# Mutating a nanobody against the chromosome partition protein Smc

The target is the chromosome partition protein Smc from a termite gut metagenome, possibly a single domain of it: MPFKEKDKLHKEFHTLVDKHYERLNLDASHKKLSNYKSSISDFQGSSQTLYKEREKLVRTREHIKTDIQVYENNVGFFTSSSKKGESLLAEANRKIERLKGDLELITQKIKVIDETIEKS

The starting nanobody, numbered sequentially along its chain, is: QVQLQESGGGLVQPGGSLRLSCAASGSISSEYFRGWYRQPPGKQREWVATITRKDQQNYADSVKGRFAISRDNAKNTVYLQMNDLKPEDTAVYYCNANTETGISWGQGTQVTVSS

Structure prediction before any mutation:
């Protein structure tokens, strides 16, 4: 097999693996949200408990936003000529991606609570 | 785990100076970033300055030329020298450390610039 063909197959393999992990993460998030909707739908307690849960989610969302800001502000330093800078960039980008996913899930949970409170 | 403690905040008149300190307990790996953020009254937390392990520094435009971040590795401490302070610099100042395990924050120190 020519050397260029081996490199092309290697790149195609990594692309497929990355797409697979992205789909797994999306499926896990959809399941977590579905489970959350069910537990809130089955909730029999006072509306005060829903407001307290909402406060907790809002605080968590703000922490996540702040952490994303820190990683994004620091990314510019990682593009220096250092090999360790390149490794830090890759890790910082993975953490940003995960945190953005967590941020979306938290946002959807807050929406579920708001819709439940509105119906009561 | 990394624990951070800010100090050096206070009340100062416009044009004055303050030096904030951020002491870290524990070891800091070669990949740590240290930074200062501030939260003005009624506003979101905003970035002020970052220093790398190799002493590269970067600053928000609003403080460039007036603030200087530095570090003392022997004391595991990062400083923010704040000169020519203005009323808009009034905020709670937070330091952080970006480590392998994530971001650690201090509890904050109040800086008030008022005549």
């Amino acid at each position: 097999m020519p050397f260029k063909e081996k490199d092309k197959l290697h790149k195609e393999f990594h692309t497929l693996v990355d797409k697979h992990y992205e789909r797994l993460n999306l499926d896990a998030s959809h399941k977590k949200l579905s489970n959350y909707k069910s537990s809130i739908s089955d909730f029999q307690g006072s509306s005060q408990t829903l407001y307290k849960e909402r406060e907790k989610l809002v605080r968590t969302r703000e922490h996540i936003k702040t952490d994303i800001q820190v990683y994004e502000n620091n990314v510019g330093f990682f593009t220096s000529s250092s090999k360790k800078g390149e490794s830090l960039l890759a890790e910082a980008n993975r953490k940003i991606e995960r945190l953005k996913g967590d941020l979306e899930l938290i946002t959807q949970k807050i929406k579920v609570i708001d819709e439940t409170i509105e119906k009561s | 785990q990394v624990q951070l403690q800010e100090s050096g905040g206070g009340l100062v008149q416009p044009g004055g100076s303050l030096r904030l300190s951020c002491a870290a307990s524990g070891s800091i790996s070669s990949e740590y970033f240290r930074g200062w953020y501030r939260q003005p009254p009624g506003k979101q937390r905003e970035w002020v300055a970052t220093i790398t392990r190799k002493d590269q520094q970067n600053y928000a435009d609003s403080v460039k030329g007036r603030f200087a971040i530095s570090r003392d590795n022997a004391k595991n401490t990062v400083y923010l020298q704040m000169n020519d302070l203005k009323p808009e610099d009034t905020a709670v100042y937070y330091c952080n450390a970006n480590t392998e395990t994530g971001i650690s924050w201090g509890q904050g120190t109040q800086v008030t610039v008022s005549s």

All structures and binding effects described here are computed predictions, with no laboratory measurement behind them.

1. The first mutation is Gly102 to Ser in the nanobody's CDR3, where the glycine only grazes the target's Tyr71 and Lys95. Predicted affinity is essentially unchanged, and the starting design remains the parent sequence. The serine makes the same faint contacts, so a small polar group seems tolerated here. Elsewhere, the nanobody's Gln44 gains a hydrogen bond to the target's Glu62, with no evident benefit.

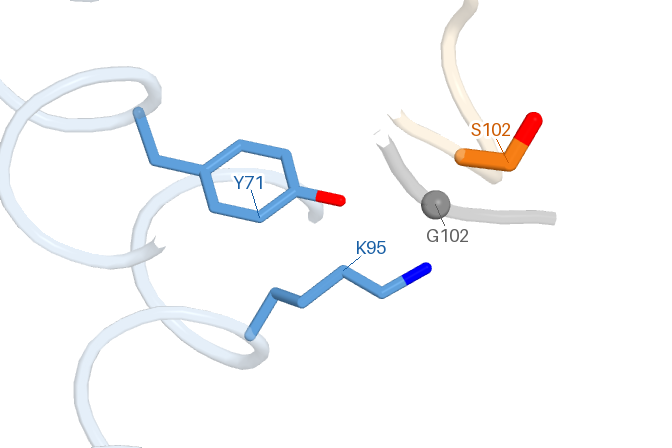
Gly102 to Ser beside Tyr71 and Lys95, with the old side chain in gray, the new one in orange and target residues in blue. Dashes in these pictures mark polar contacts in a single prediction; the discussion ignores those that don't recur across predictions.

2. This step pairs Asn98 to Phe with Ile103 to Asp, both in CDR3. Asn98 brushes the target's Val70, Tyr71 and Asn74, while Ile103 packs against its Asp67, Val70 and Tyr71. The variant is predicted to bind worse and is dropped. It has no reliable pose, but trading a hydrophobic contact for a negative charge beside Asp67 is a plausible cost. The phenylalanine may contribute too.

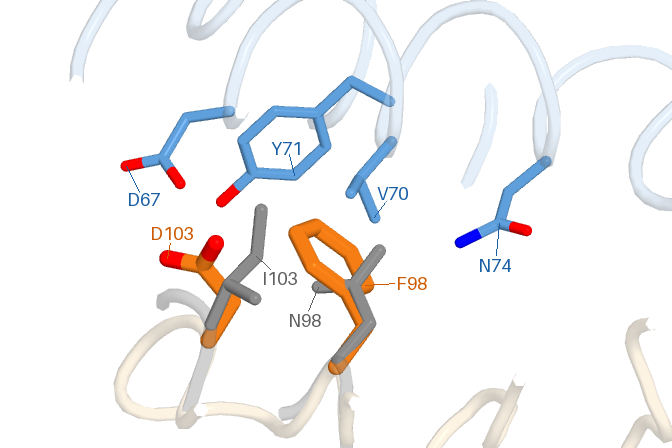
Asn98 to Phe and Ile103 to Asp, overlaid on the parent's pose near Asp67, Val70, Tyr71 and Asn74.

3. Next come Phe33 to Arg in CDR1 and Asn98 to Lys. Phe33 rests on the target's Asn74, Phe77 and Phe78, and Asn98 has only its light contacts. Predicted affinity falls sharply, so the parent sequence stays. The model cannot place this variant with confidence. Both mutations bring positive charge toward an uncharged, aromatic-rich surface, which may be the trouble.

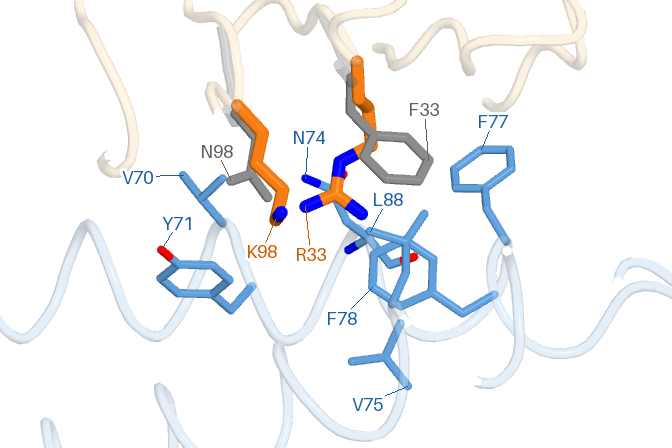
Phe33 to Arg and Asn98 to Lys, overlaid on the parent's pose near Val70, Tyr71, Asn74, Phe77 and Phe78.

4. Ser30 to Pro in CDR1 is combined with Gln56 to Met in CDR2. Ser30 has no consistent contact, whereas Gln56 lies against the target's Phe77. The pair is expected to make a weaker binder and is not kept. With no dependable pose, the contacts offer no explanation, though proline could restrict the shape of the loop.

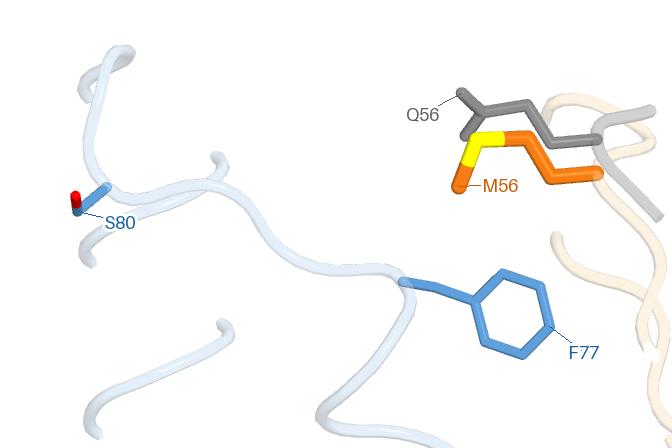
Gln56 to Met, with the target's Phe77 and Ser80.

5. Asn58 to Arg changes another CDR2 residue that touches the target's Phe77. The modelled interaction gets stronger, and this variant becomes the parent sequence. Arg58 keeps the Phe77 contact, packs against the target's Gly76 and hydrogen bonds to that glycine's backbone. Its length probably helps, letting it lie along the aromatic ring while its tip reaches the main chain.

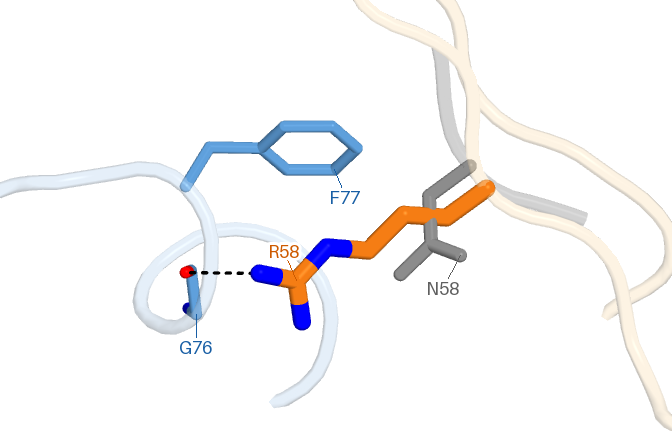
Asn58 to Arg, with the target's Gly76 and Phe77.

6. Phe33 to Ile and Gln56 to Arg alter two residues that both touch the target's Phe77, with Phe33 also meeting Asn74 and Phe78. This variant is predicted to bind much worse and is discarded. No trustworthy pose emerges. A branched isoleucine may be a poor substitute for a flat ring, but the new arginine could also be responsible.

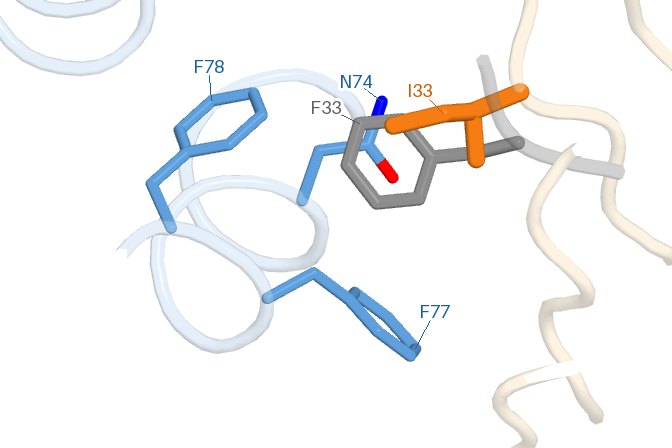
Phe33 to Ile, with the target's Asn74, Phe77 and Phe78.

7. This step makes Thr52 to Ala in CDR2 and Asn98 to Gln. Thr52 sits against the target's Phe77, and Asn98 just reaches Tyr71 and Asn74. Predicted affinity rises substantially, and both mutations join Arg58 in the parent sequence. Ala52 still touches Phe77, Gln98 now packs properly on Tyr71, and the nanobody's Glu31 gains contact with the target's Lys84. A smaller residue at one site and a longer one at the other may let the surfaces settle together, though neither mutation can be credited alone.

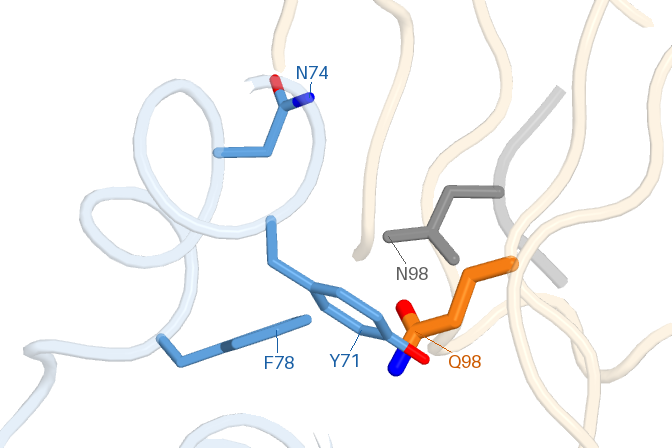
Asn98 to Gln, with the target's Tyr71, Asn74 and Phe78.

8. Asn96 to Val replaces a CDR3 residue in marginal contact with the target's Val70. The variant is predicted to bind about as well as the parent sequence, which is retained. Valine gets no firmer hold on Val70, suggesting that hydrophobicity adds little at this distance. New contacts from the nanobody's Thr50 to Asn74 and Gln98 to Phe78 bring no apparent gain.

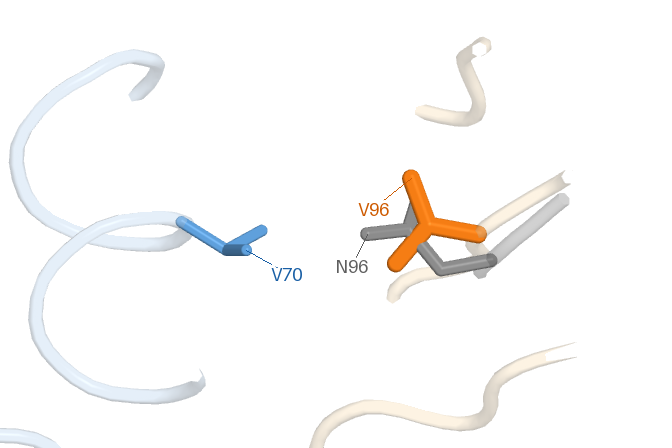
Asn96 to Val, with the target's Val70.

9. Tyr32 to Phe removes a hydroxyl from CDR1. In the parent sequence, this tyrosine packs against the target's Leu88 and Glu91 and hydrogen bonds to the glutamate. The modelled interaction weakens, so the tyrosine stays. Phe32 keeps Leu88 but loses Glu91 entirely. Since the hydroxyl is the only difference, its hydrogen bond is probably worth having.

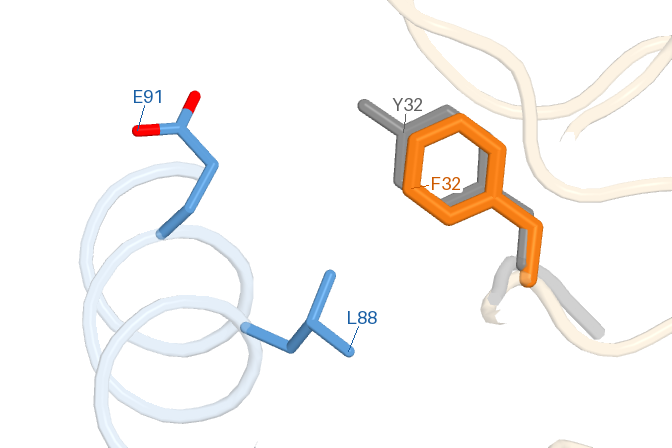
Tyr32 to Phe, with the target's Leu88 and Glu91.

10. Phe33 to Leu comes with Gly102 to Ala. Phe33 by now lies against the target's Val70, Tyr71, Asn74 and Phe78, while Gly102 skims Tyr71 and Lys95. The result is expected to be a far weaker binder and is set aside. Leu33 touches Asn74, Phe77 and Phe78 but misses Val70 and Tyr71, and Ala102 grazes only Tyr71. The nanobody's Glu31 also loses Lys84, and Tyr32 loses Leu88. CDR1 seems to sit differently, although the alanine may share the blame.

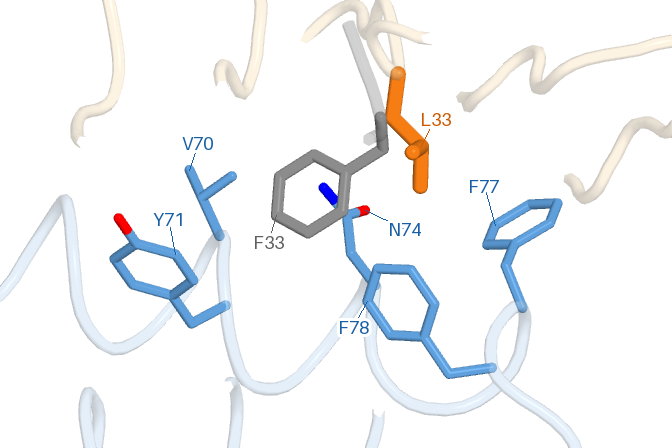
Phe33 to Leu, with the target's Val70, Tyr71, Asn74, Phe77 and Phe78.

11. Ile103 to Phe enlarges the side chain that packs on the target's Asp67, Val70 and Tyr71. Predicted affinity falls steeply, and the mutation is rejected. The pose is too uncertain to read, but the ring may not fit the space that isoleucine fills. Alongside step 2, this suggests that shape matters here as well as hydrophobicity.

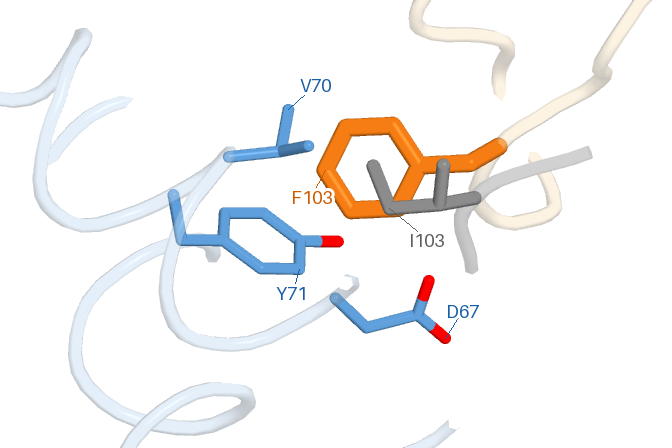
Ile103 to Phe, with the target's Asp67, Val70 and Tyr71.

12. Glu31 to Tyr swaps out the CDR1 residue lying against the target's Lys84 and Leu88. The variant is predicted to bind worse, leaving the parent sequence in place. Tyr31 finds no lasting contact, and a new backbone hydrogen bond between the nanobody's Arg45 and the target's Gln69 does not compensate. Glutamate's negative charge probably suits the nearby lysine.

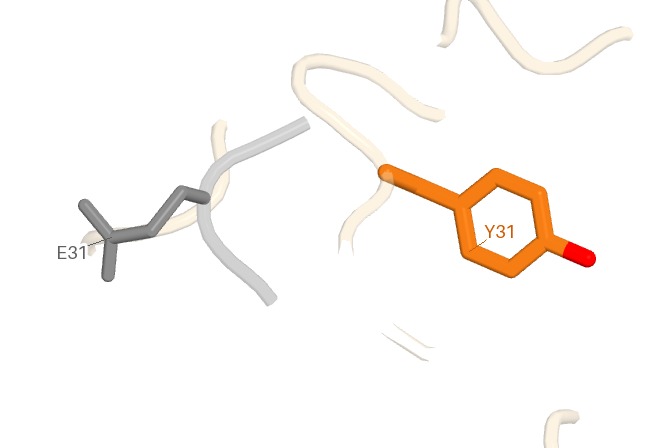
Glu31 to Tyr, with the parent overlaid on the new pose and no target residue close enough to draw.

13. Arg53 to Ser in CDR2 is paired with Gly102 to Ala. Arg53 leans on the target's Phe78 and Leu88, and Gly102 lightly touches Tyr71 and Lys95. The modelled interaction gets weaker, and neither mutation is kept. Ser53 loses touch with the target, Ala102 grazes only Tyr71, and Glu31 leaves Lys84, while the Arg45 bond to Gln69 appears again. Serine is probably too short to replace arginine's packing, but the alanine's effect cannot be separated out.

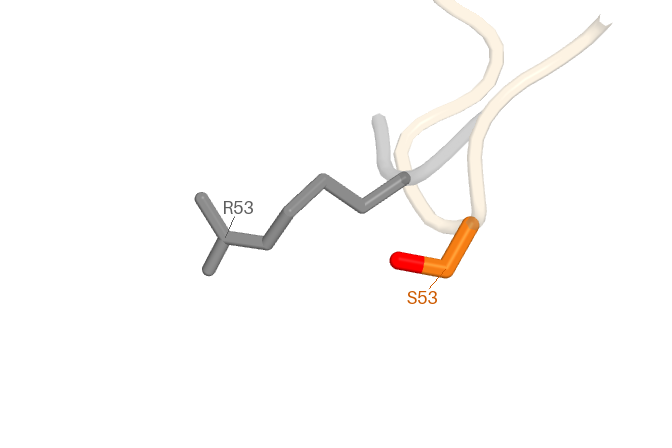
Arg53 to Ser, with the parent overlaid on the new pose and no target residue close enough to draw.

14. Glu31 to Ile and Tyr32 to Ile change neighbours that together cover the target's Lys84, Leu88 and Glu91. Predicted affinity falls, and the parent sequence stands. Neither isoleucine holds a steady contact, though the nanobody's Arg58 picks up a hydrogen bond to the backbone of the target's Asn73. Purely hydrophobic side chains appear to be a poor match for this partly charged patch.

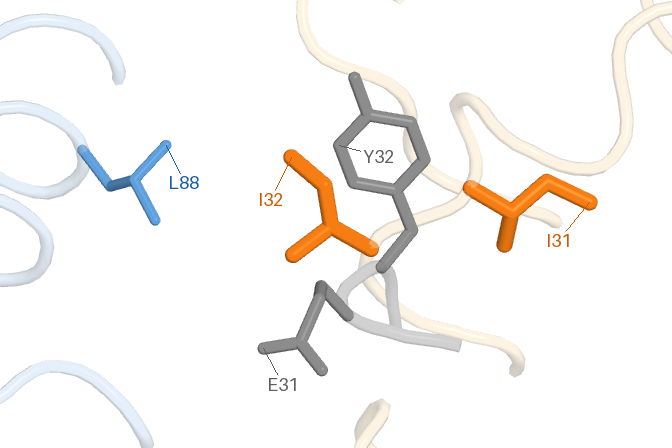
Glu31 to Ile and Tyr32 to Ile near the target's Leu88, with the parent overlaid on the new pose.

15. Here Tyr32 to His accompanies Gly102 to Ser. The tyrosine engages the target's Leu88 and Glu91, and the glycine brushes Tyr71 and Lys95. This variant is expected to be a weaker binder and is dropped. His32 keeps only Leu88, and Ser102 only a trace of Tyr71. The nanobody's Glu100 gains Leu88, while Glu31 loses Lys84. Since Ser102 was neutral on an earlier parent in step 1, the likelier cause is histidine falling short of Glu91.

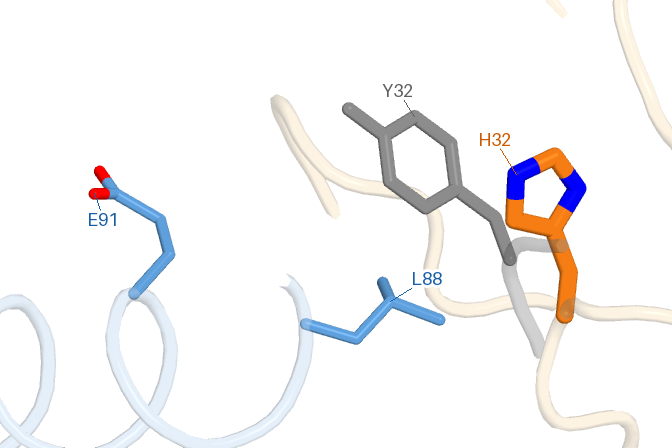
Tyr32 to His, with the target's Leu88 and Glu91.

16. Tyr32 to Lys and Phe33 to His replace both CDR1 aromatics. Tyr32 contacts the target's Leu88 and Glu91, and Phe33 its Val70, Tyr71, Asn74 and Phe78. The modelled interaction becomes much weaker, so the pair goes no further. Lys32 makes no stable contact, even with the oppositely charged Glu91. His33 meets Asn74, Phe77 and Phe78 but gives up Val70 and Tyr71. The lost packing at both sites may add up.

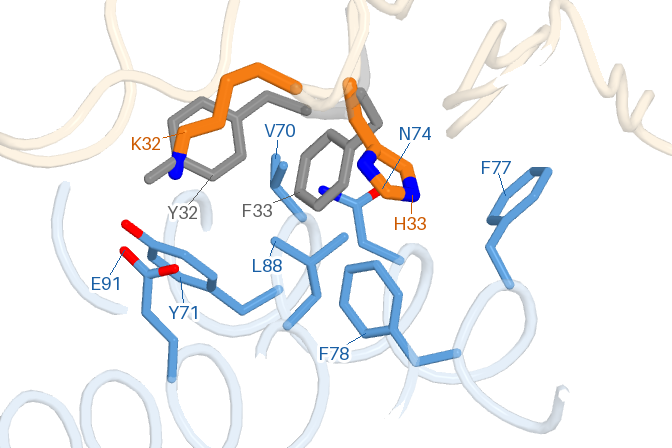
Tyr32 to Lys and Phe33 to His, with the target's Val70, Tyr71, Asn74, Phe77, Phe78, Leu88 and Glu91.

17. Glu100 to Ser alters a CDR3 residue joined to the target's Lys95 by a backbone hydrogen bond. The variant is predicted to bind worse and is not adopted. Ser100 hardly reaches Lys95, and the nanobody's Glu31 and Tyr32 lose Lys84 and Leu88 respectively, though Arg58 bonds to the Asn73 backbone. Serine has the same backbone atoms, so the glutamate may act indirectly, by positioning the loop or attracting the lysine.

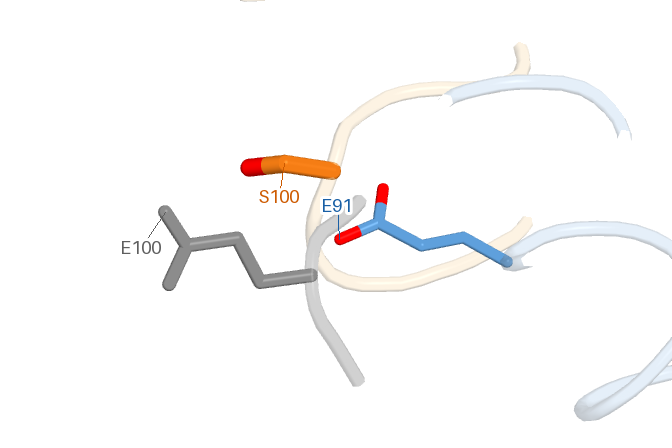
Glu100 to Ser, with the target's Glu91.

18. Tyr32 to Phe returns, now with Phe33 to Thr. The original tyrosine holds the target's Leu88 and Glu91, and the original phenylalanine spans Val70, Tyr71, Asn74 and Phe78. Predicted affinity falls, and the parent sequence is unchanged. Phe32 again keeps only Leu88. Thr33 packs on Asn74 and Phe78 and hydrogen bonds to Asn74. Phe32 alone caused a broadly similar drop in step 9, so the new bond may partly offset the missing ring.

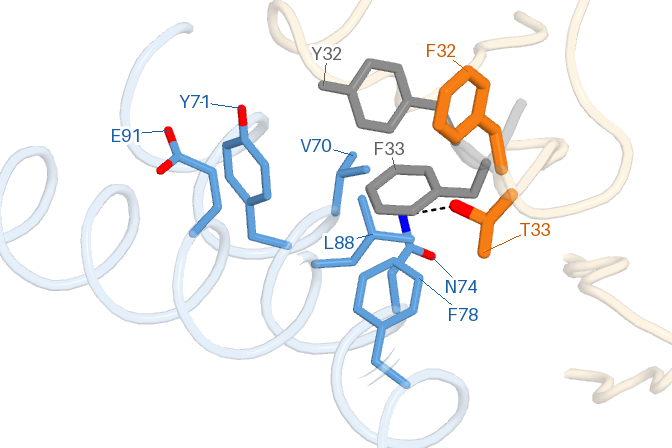
Tyr32 to Phe and Phe33 to Thr, with the target's Val70, Tyr71, Asn74, Phe78, Leu88 and Glu91.

19. Glu31 to Leu puts a hydrophobic residue of similar size where the glutamate meets the target's Lys84 and Leu88. The modelled interaction gets weaker, and the glutamate is kept. Like tyrosine and isoleucine before it, leucine makes no persistent contact, which again suggests that charge helps hold this position against the target.

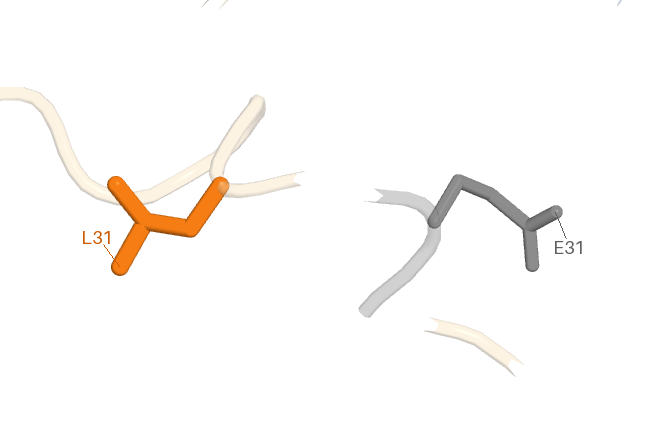
Glu31 to Leu, with the parent overlaid on the new pose and no target residue close enough to draw.

The best design is the one from step 7, carrying Thr52 to Ala, Asn58 to Arg and Asn98 to Gln. It is predicted to bind far better than the start, with moderate confidence in its interface.

Its sequence is: QVQLQESGGGLVQPGGSLRLSCAASGSISSEYFRGWYRQPPGKQREWVATIARKDQQRYADSVKGRFAISRDNAKNTVYLQMNDLKPEDTAVYYCNAQTETGISWGQGTQVTVSS

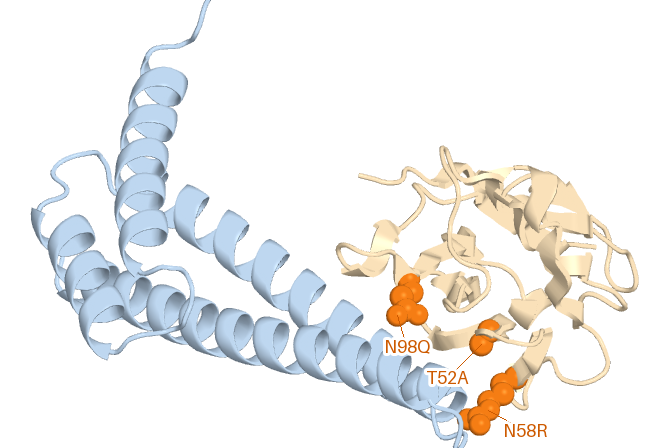
The final complex, with the target in pale blue, the nanobody in pale orange and the mutated side chains as orange spheres.

The predictions favor a binder that fits closely over the target's helical face of Val70, Tyr71, Asn74, Phe77 and Phe78. Nanobody Phe33 spans much of it. Every variant replacing that residue is predicted to bind worse, although each also carries a second mutation. Position 103 favors isoleucine, with framework residues Tyr37 and Trp105 also covering Val70, and Trp105 hydrogen bonding to Asp67.

Around the target's Phe77, the predictions favor a long arginine at nanobody position 58, even though its bond to Gly76 is absent from the final model. Thr50 and Gln56 also pack on this ring. A small alanine at 52 and a glutamine at 98, reaching Tyr71, are supported as a pair.

Toward the target's Lys84, Leu88, Glu91 and Lys95, the preference is for side chains with charges or hydrogen-bonding groups: glutamates at 31 and 100 near the lysines, tyrosine at 32 for Glu91, and probably a long residue such as Arg53 to pack on Phe78 and Leu88.

The main things to avoid, by these predictions, are hydrophobic replacements for Glu31, loss of the Tyr32 hydroxyl, serine at 100, a bulky ring at 103 and probably new charges on the central face. Valine at 96 and serine at 102 appear tolerated but offer no predicted gain.